Side-chain replacements in a minibinder against an MPN domain-containing protein

The starting design is a 63-residue minibinder that rests its first and third helices against a largely helical patch on its target, an MPN domain-containing protein from Betaproteobacteria. Nothing here is measured in an experiment: the structures and the effects on binding are all computed.

Target sequence: MTQNQVIRRALKILEARTRNPVALCSPDAVRDYLRLLLHDRQHEVFVCVYLDAQHGVIAYEELFRGTLSQTSVYPREVVKATLAHNAAAVVFAHNHPSGVSEPSRSDELLTQALKQVLALVDVKVLDHFVVAGAGAVSFAERGLL

Starting design: MTHKEIIAELLERIDFMSDRQLRRLKRSLARALRDPSLSDRARKIYSTQWIFTDMELDERARQ

A model of the two together, with the target as the first chain:
């Protein structure tokens, strides 16, 4: 079984468990989940993880694929998707295929815009992870949230 | 209907509204928000609808 096959199988198991929102209650578990989801993507992708009131994972969704910028992720569409999942909170993630984990200025501006609009509908943004190589950088840990 | 359900319905409708319809909605919401008898719940709903309507007009102006 190739490394990608093992990872895909692990993600399938996690997705099955997240329909019964039980297991992704810690920042480390969410970070590991997002690393598995994004580790081998060849484009920048932007992912939203939808959480219930107990911070159990409801679902995840890839909202954009390609060069990530402030003009490629529309806040209104993120709000629509969040409400469709009946989420109480979200975690964002995206990857840098370059391997550079440092958040860009564009990443910071996008995150602030999304945080502001989601607050209008009482949804909290708990974190935003940048996945690069084998690691992930947390906006919250960097004081960027 | 909950606050979230009301806003979700607006966000689906916005896709099909013209700029004129959005400006008319924005004015109607502003008028409603000036009513001193408006409940806190209605005020939160209308102000949120106003903000999303205004954001959509701004986004269209940049395209």
């Amino acid at each position: 079984m190739t490394q990608n096959q093992v990872i895909r199988r692990a993600l399938k198991i996690l997705e099955a468990r997240t329909r019964n929102p039980v297991a992704l209650c810690s920042p480390d578990a969410v970070r590991d989940y997002l690393r598995l989801l994004l580790h081998d993507r060849q484009h920048e992708v932007f992912v939203c993880v939808y959480l219930d009131a107990q911070h159990g994972v409801i679902a995840y969704e890839e909202l954009f694929r390609g060069t990530l910028s402030q003009t490629s992720v529309y806040p209104r569409e993120v709000v629509k998707a969040t409400l469709a999942h009946n989420a109480a909170a979200v975690v964002f993630a995206h990857n840098h295929p370059s391997g550079v984990s440092e958040p860009s200025r564009s990443d910071e501006l996008l995150t602030q815009a999304l945080k502001q609009v989601l607050a209008l509908v009482d949804v909290k943004v708990l974190d935003h992870f940048v996945v690069a190589g084998a690691g992930a950088v947390s906006f919250a840990e960097r004081g960027l949230l | 209907m909950t606050h979230k359900e009301i806003i979700a319905e607006l966000l689906e409708r916005i896709d099909f509204m013209s700029d004129r319809q959005l400006r008319r909605l924005k004015r109607s919401l502003a008028r409603a928000l000036r009513d001193p008898s408006l409940s806190d719940r209605a005020r939160k709903i209308y102000s949120t609808q106003w903000i999303f309507t205004d954001m959509e007009l701004d986004e269209r102006a940049r395209q």

On binder helix 1, I7 lies against target V121, A8 against L83, L11 against R76, V79 and K80, and I14 against R76. Binder H3 and K4 hydrogen-bond to the target backbone, and D15 forms salt bridges with target R76 and K80. On helix 3, I51, F52 and M55 together cover target V79, V117 and L120, while K44 pairs with target D122 and E56 with target R76.

Each trial makes one or two replacements in the template, meaning the best binder design so far, and is judged against it.

Trial 1. What does D15->L, on helix 1, do to binding?

Prediction: Predicted affinity decreases sharply. The aspartate pairs with target R76 and K80, whereas leucine has no charge to offer either. Losing those salt bridges is a likely cause, though the variant cannot be placed reliably on the target, so its contacts are unknown.

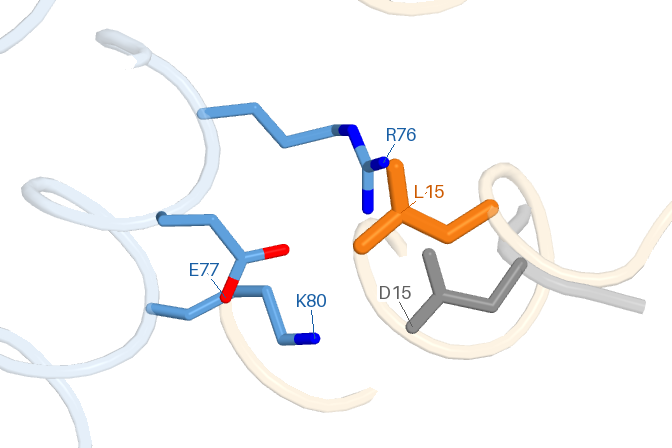
D15->L is overlaid on the template's pose near target R76, E77 and K80, with the old side chain gray, the new one orange and target residues blue. Here and below, any dashes link polar atoms that lie close in one sampled model; the discussion ignores those that don't recur across predictions.

Trial 2. How does D15->E fare at the same position?

Prediction: Predicted affinity is essentially unchanged, and D15 stays. The longer glutamate keeps the bridge to target K80 and remains near the like-charged E77, but the bridge to R76 is lost, as is binder L11's contact with R76. An acid that reaches K80 appears to be sufficient here.

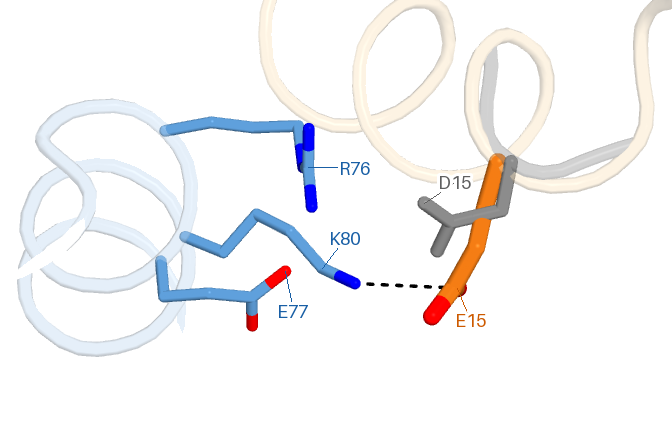
D15->E is shown with target R76, E77 and K80.

Trial 3. What follows from shortening a helix 1 acid with E12->D?

Prediction: There is no appreciable change in predicted binding, so the template keeps E12. Both acids only graze target K80, which suggests that their length matters little.

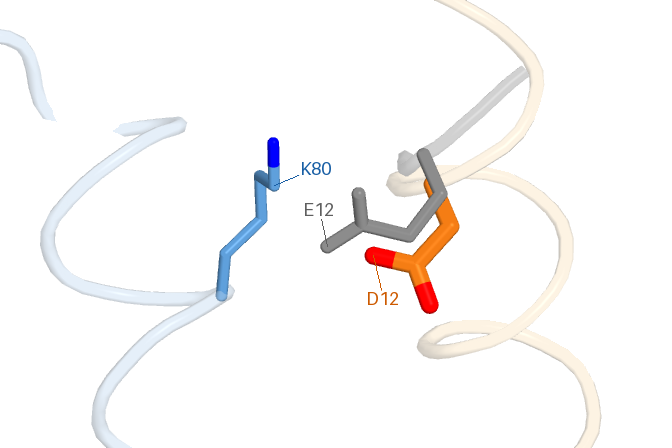
E12->D is shown beside target K80.

Trial 4. How does the design respond to L11->I on helix 1?

Prediction: This replacement is predicted to impair binding. Leucine touches target R76, V79 and K80, while isoleucine reaches only the last two. Both are hydrophobic and equal in size, so the cost probably comes from shape, since isoleucine branches closer to the backbone.

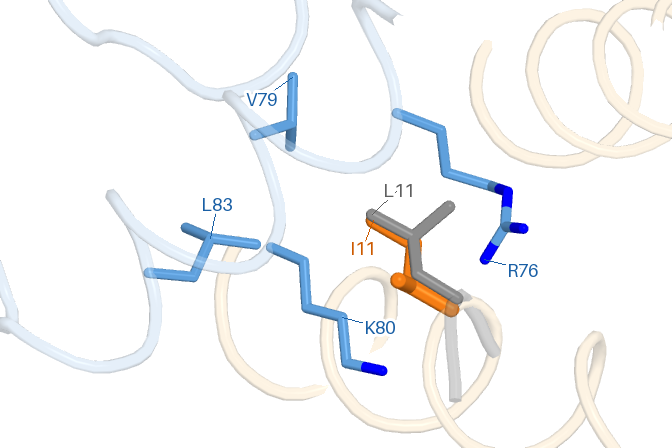
L11->I is shown among target R76, V79, K80 and L83.

Trial 5. What is the effect of K44->L on helix 3?

Prediction: Predicted affinity decreases. Lysine forms a salt bridge with target D122, and leucine finds no lasting contact in its place. The binder seems to give up a useful charge pair for nothing in return.

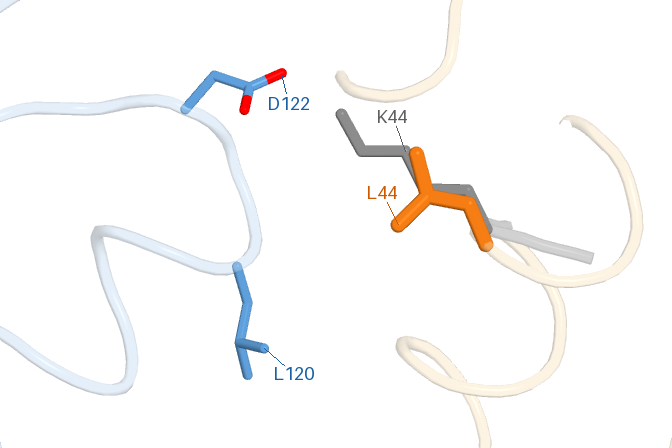
K44->L is shown with target L120 and D122.

Trial 6. What happens with F52->L/E59->Y, both on helix 3?

Prediction: The pair is predicted to impair binding severely. In the template, F52 sits against target V79, V117 and L120, while E59 has no consistent partner. The variant yields no dependable bound structure. Reduced hydrophobic packing is plausible, but this trial alone cannot separate the two replacements.

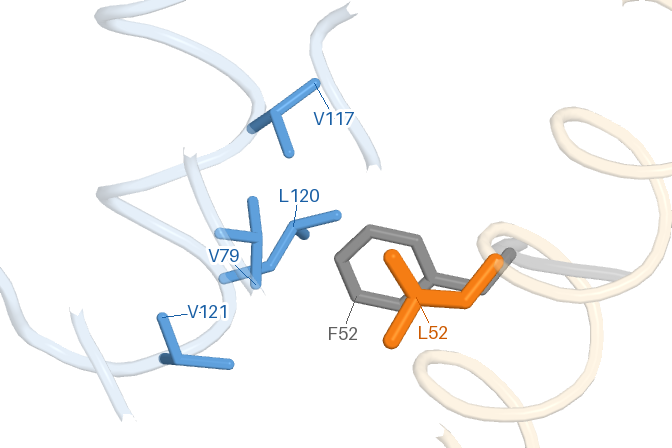
F52->L is shown with target V79, V117, L120 and V121.

Trial 7. How does K44->F/E59->K compare with the template?

Prediction: Predicted affinity decreases. Phenylalanine trades the salt bridge with target D122 for contact with L120. Lysine at the previously unengaged position 59 reaches target Y74 but brings a positive charge close to R76. The lost bridge, the repulsion or both may outweigh the added packing.

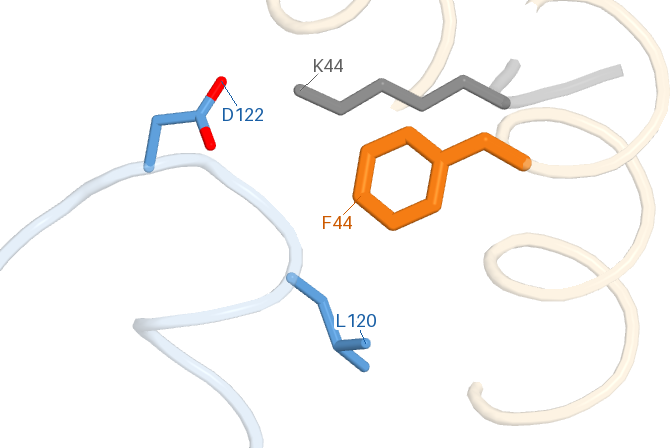
K44->F is shown near target L120 and D122.

Trial 8. What comes of L11->F/E12->R on helix 1?

Prediction: Predicted affinity holds about level, and neither replacement is kept. Phenylalanine retains leucine's contacts and adds target L83, while arginine loses position 12's glancing contact with K80. Elsewhere, binder I7 gains target L83 and binder T48 gains L120. Binder D15 loses its bridge to R76 but also escapes the like charge of E77. These gains and losses may cancel.

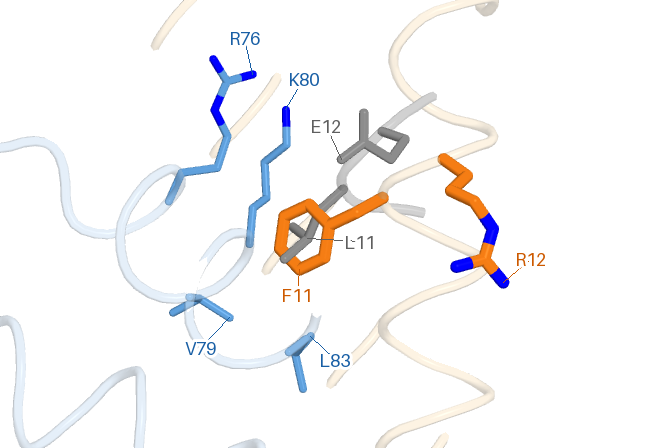
L11->F/E12->R is shown with target R76, V79, K80 and L83.

Trial 9. What if the replacement is L11->Q?

Prediction: A large decrease in affinity is predicted. Leucine lies against target V79, R76 and K80, but with glutamine no trustworthy binding arrangement emerges. A polar amide is probably a poor match for the valine and the hydrocarbon stems of the two basic residues.

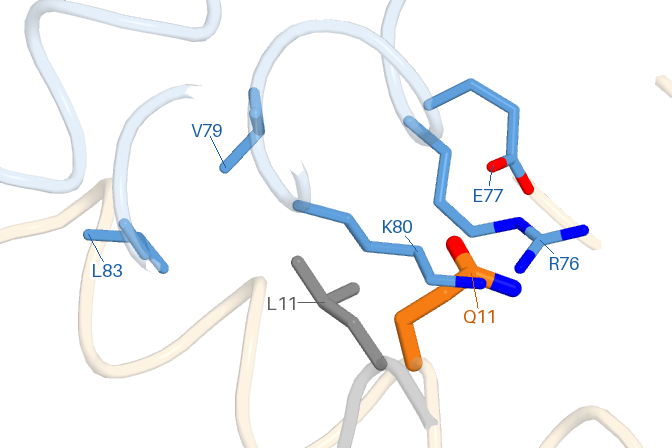
L11->Q is overlaid on the template's pose with target R76, E77, V79, K80 and L83.

Trial 10. What does F52->L do by itself?

Prediction: Predicted affinity decreases steeply, so this replacement is damaging even without E59->Y. The variant's position on the target is uncertain. Leucine is still hydrophobic, but it presumably cannot span target V79, V117 and L120 as the broad aromatic ring does.

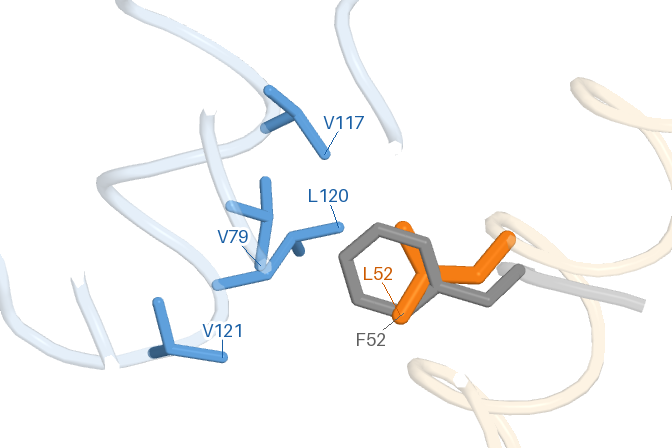
F52->L is shown among target V79, V117, L120 and V121.

Trial 11. How does I14->D, on helix 1, affect binding?

Prediction: It is predicted to impair binding greatly. Isoleucine rests against target R76, and although an acid could in principle pair with that arginine, the variant has no reliable placement. Lost nonpolar contact or aspartate's low tendency to form helices could be responsible.

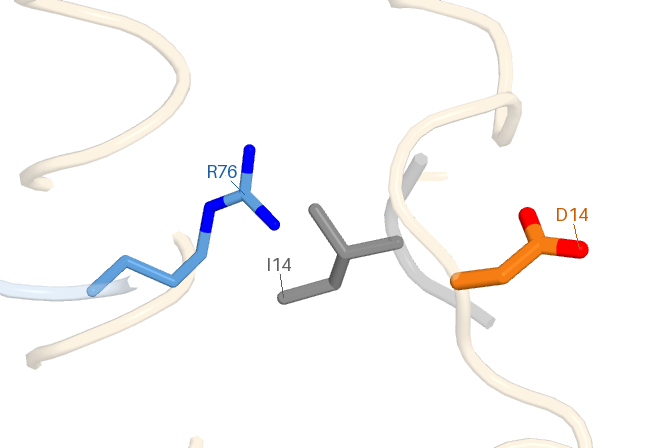
I14->D is overlaid on the template's pose beside target R76.

Trial 12. What results from adding a hydroxyl group with F52->Y?

Prediction: Predicted affinity decreases, though less than with leucine. Tyrosine keeps target V79 and L120, adds V121, and exchanges packing against V117 for a hydrogen bond to its backbone. That bond may not repay the cost of bringing a polar group into a hydrophobic patch.

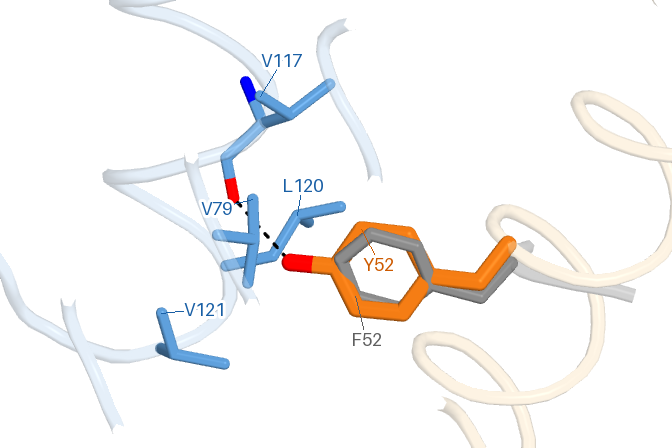
F52->Y is shown with target V79, V117, L120 and V121.

Trial 13. How does E12->W/I51->L fare, with one replacement on each contacting helix?

Prediction: Together they are predicted to impair binding. Tryptophan makes no persistent contact where glutamate brushes target K80, and leucine meets target L120 just as isoleucine does. The contacts do not explain the decrease, and neither replacement can be singled out.

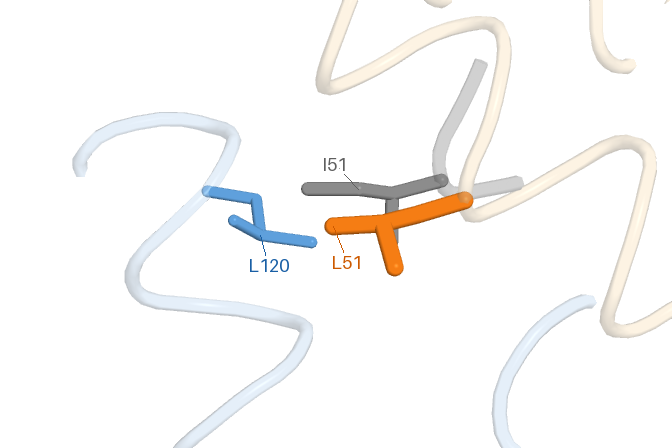
I51->L is shown against target L120.

Trial 14. What is the effect of K4->Q/D54->R, on helices 1 and 3?

Prediction: Predicted affinity increases, and this variant becomes the template. Lysine touches target L83 and D122 and hydrogen-bonds to the backbone of A87. Glutamine keeps the L83 contact and bonds to the backbone of V121 instead. Binder position 54 has no stable target contact before or after. The new hydrogen bond may help, as may an indirect effect of the charge reversal, but the gain can be assigned only to the pair.

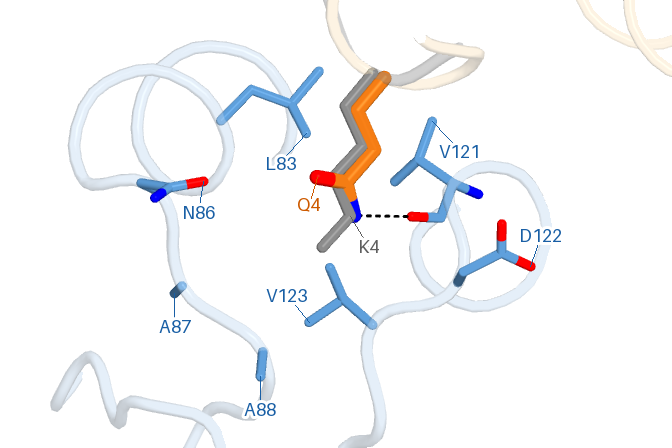
K4->Q is shown with target L83, N86, A87, A88, V121, D122 and V123.

Trial 15. What does K44->R do in this template?

Prediction: The replacement is predicted to improve binding and is carried forward. Arginine preserves the salt bridge with target D122 and adds a hydrogen bond to the backbone of L120. Its guanidinium group has several donors, which probably lets it serve both partners at once. Farther along the helix, binder E59 gains contact with target Y74.

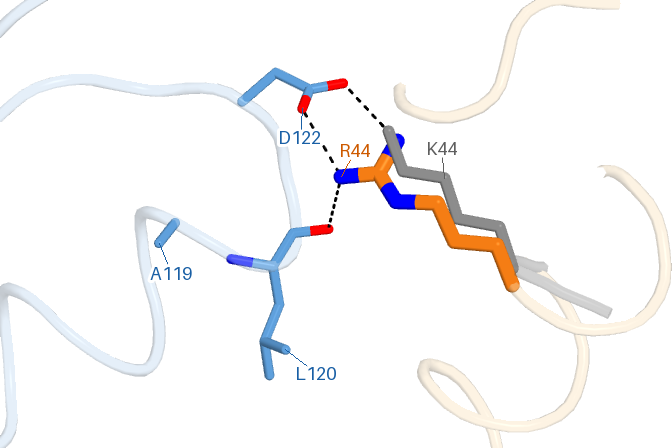
K44->R is shown with target A119, L120 and D122.

Trial 16. What happens with E56->L on helix 3?

Prediction: Predicted affinity increases, and L56 joins the template. Glutamate forms a salt bridge with target R76, whereas leucine lies against that side chain. Binder F52 and M55 now touch R76 too, and E59 takes over the salt bridge, while I14 loses its contact. The arginine seems better accommodated with nonpolar groups around it and its charge partner one helical turn farther along.

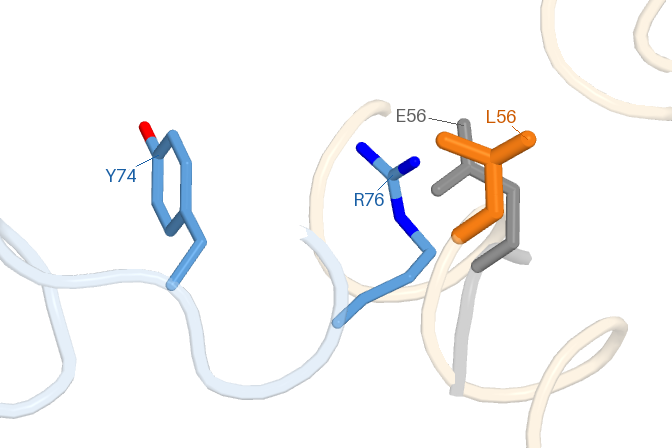
E56->L is shown with target Y74 and R76.

Trial 17. How does the design respond to E59->Q on helix 3?

Prediction: A large decrease in affinity is predicted, and the template keeps E59. The glutamate touches target Y74 and pairs with R76. Glutamine has a similar shape but no charge, and the variant cannot be positioned with confidence. With E56 already replaced, the charge at position 59 appears to be important for holding R76.

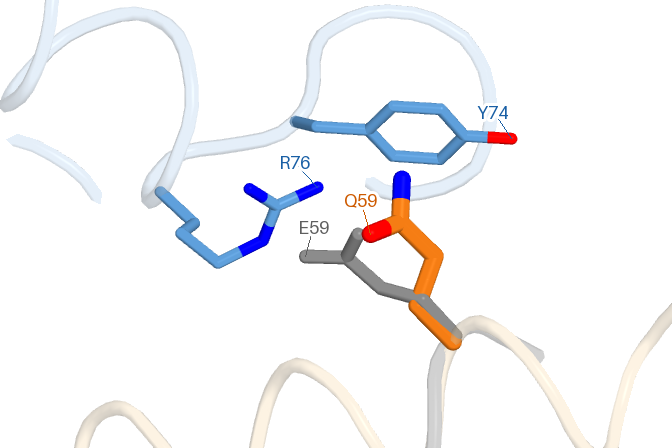
E59->Q is overlaid on the template's pose with target Y74 and R76.

The best design overall carries K4->Q/K44->R/D54->R/E56->L. It is predicted to bind far better than the starting design, and its interface is modelled with confidence.

Final design: MTHQEIIAELLERIDFMSDRQLRRLKRSLARALRDPSLSDRARRIYSTQWIFTRMLLDERARQ

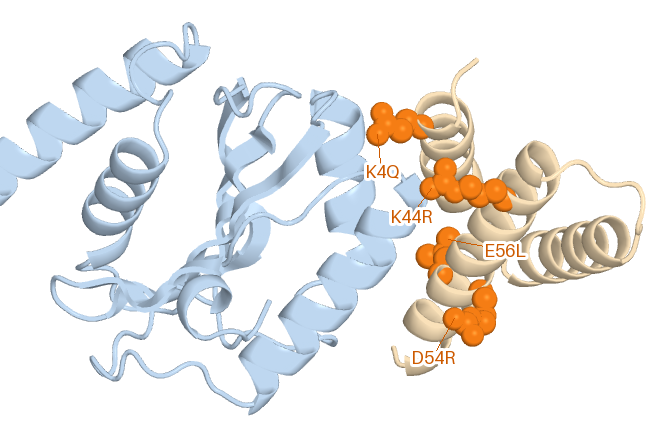
The whole final complex is shown with the target pale blue, the binder pale orange and the side chains that differ from the start as orange spheres.

Against this target, the predictions favor a binder with a hydrophobic center covering target V79, L83, V117, L120 and V121. Binder position 52 does best with phenylalanine, flanked by I51 and M55. Position 11 suits leucine and tolerates phenylalanine, at least alongside E12->R.

Around that center, the predictions favor matched charges and backbone hydrogen bonds: an acid at binder position 15 for target K80, and arginine at 44 for target D122 and the backbone of A119 and L120. Target R76 is best served by leucine at binder position 56 together with glutamate at 59. Glutamine at 4 and arginine at 54 are favored as a pair.

The replacements to avoid, by these predictions, are those that remove the charge at binder position 15 or 44, or at 59 once it pairs with target R76. Isoleucine or glutamine at 11, aspartate at 14, and leucine or tyrosine at 52 are also expected to weaken binding.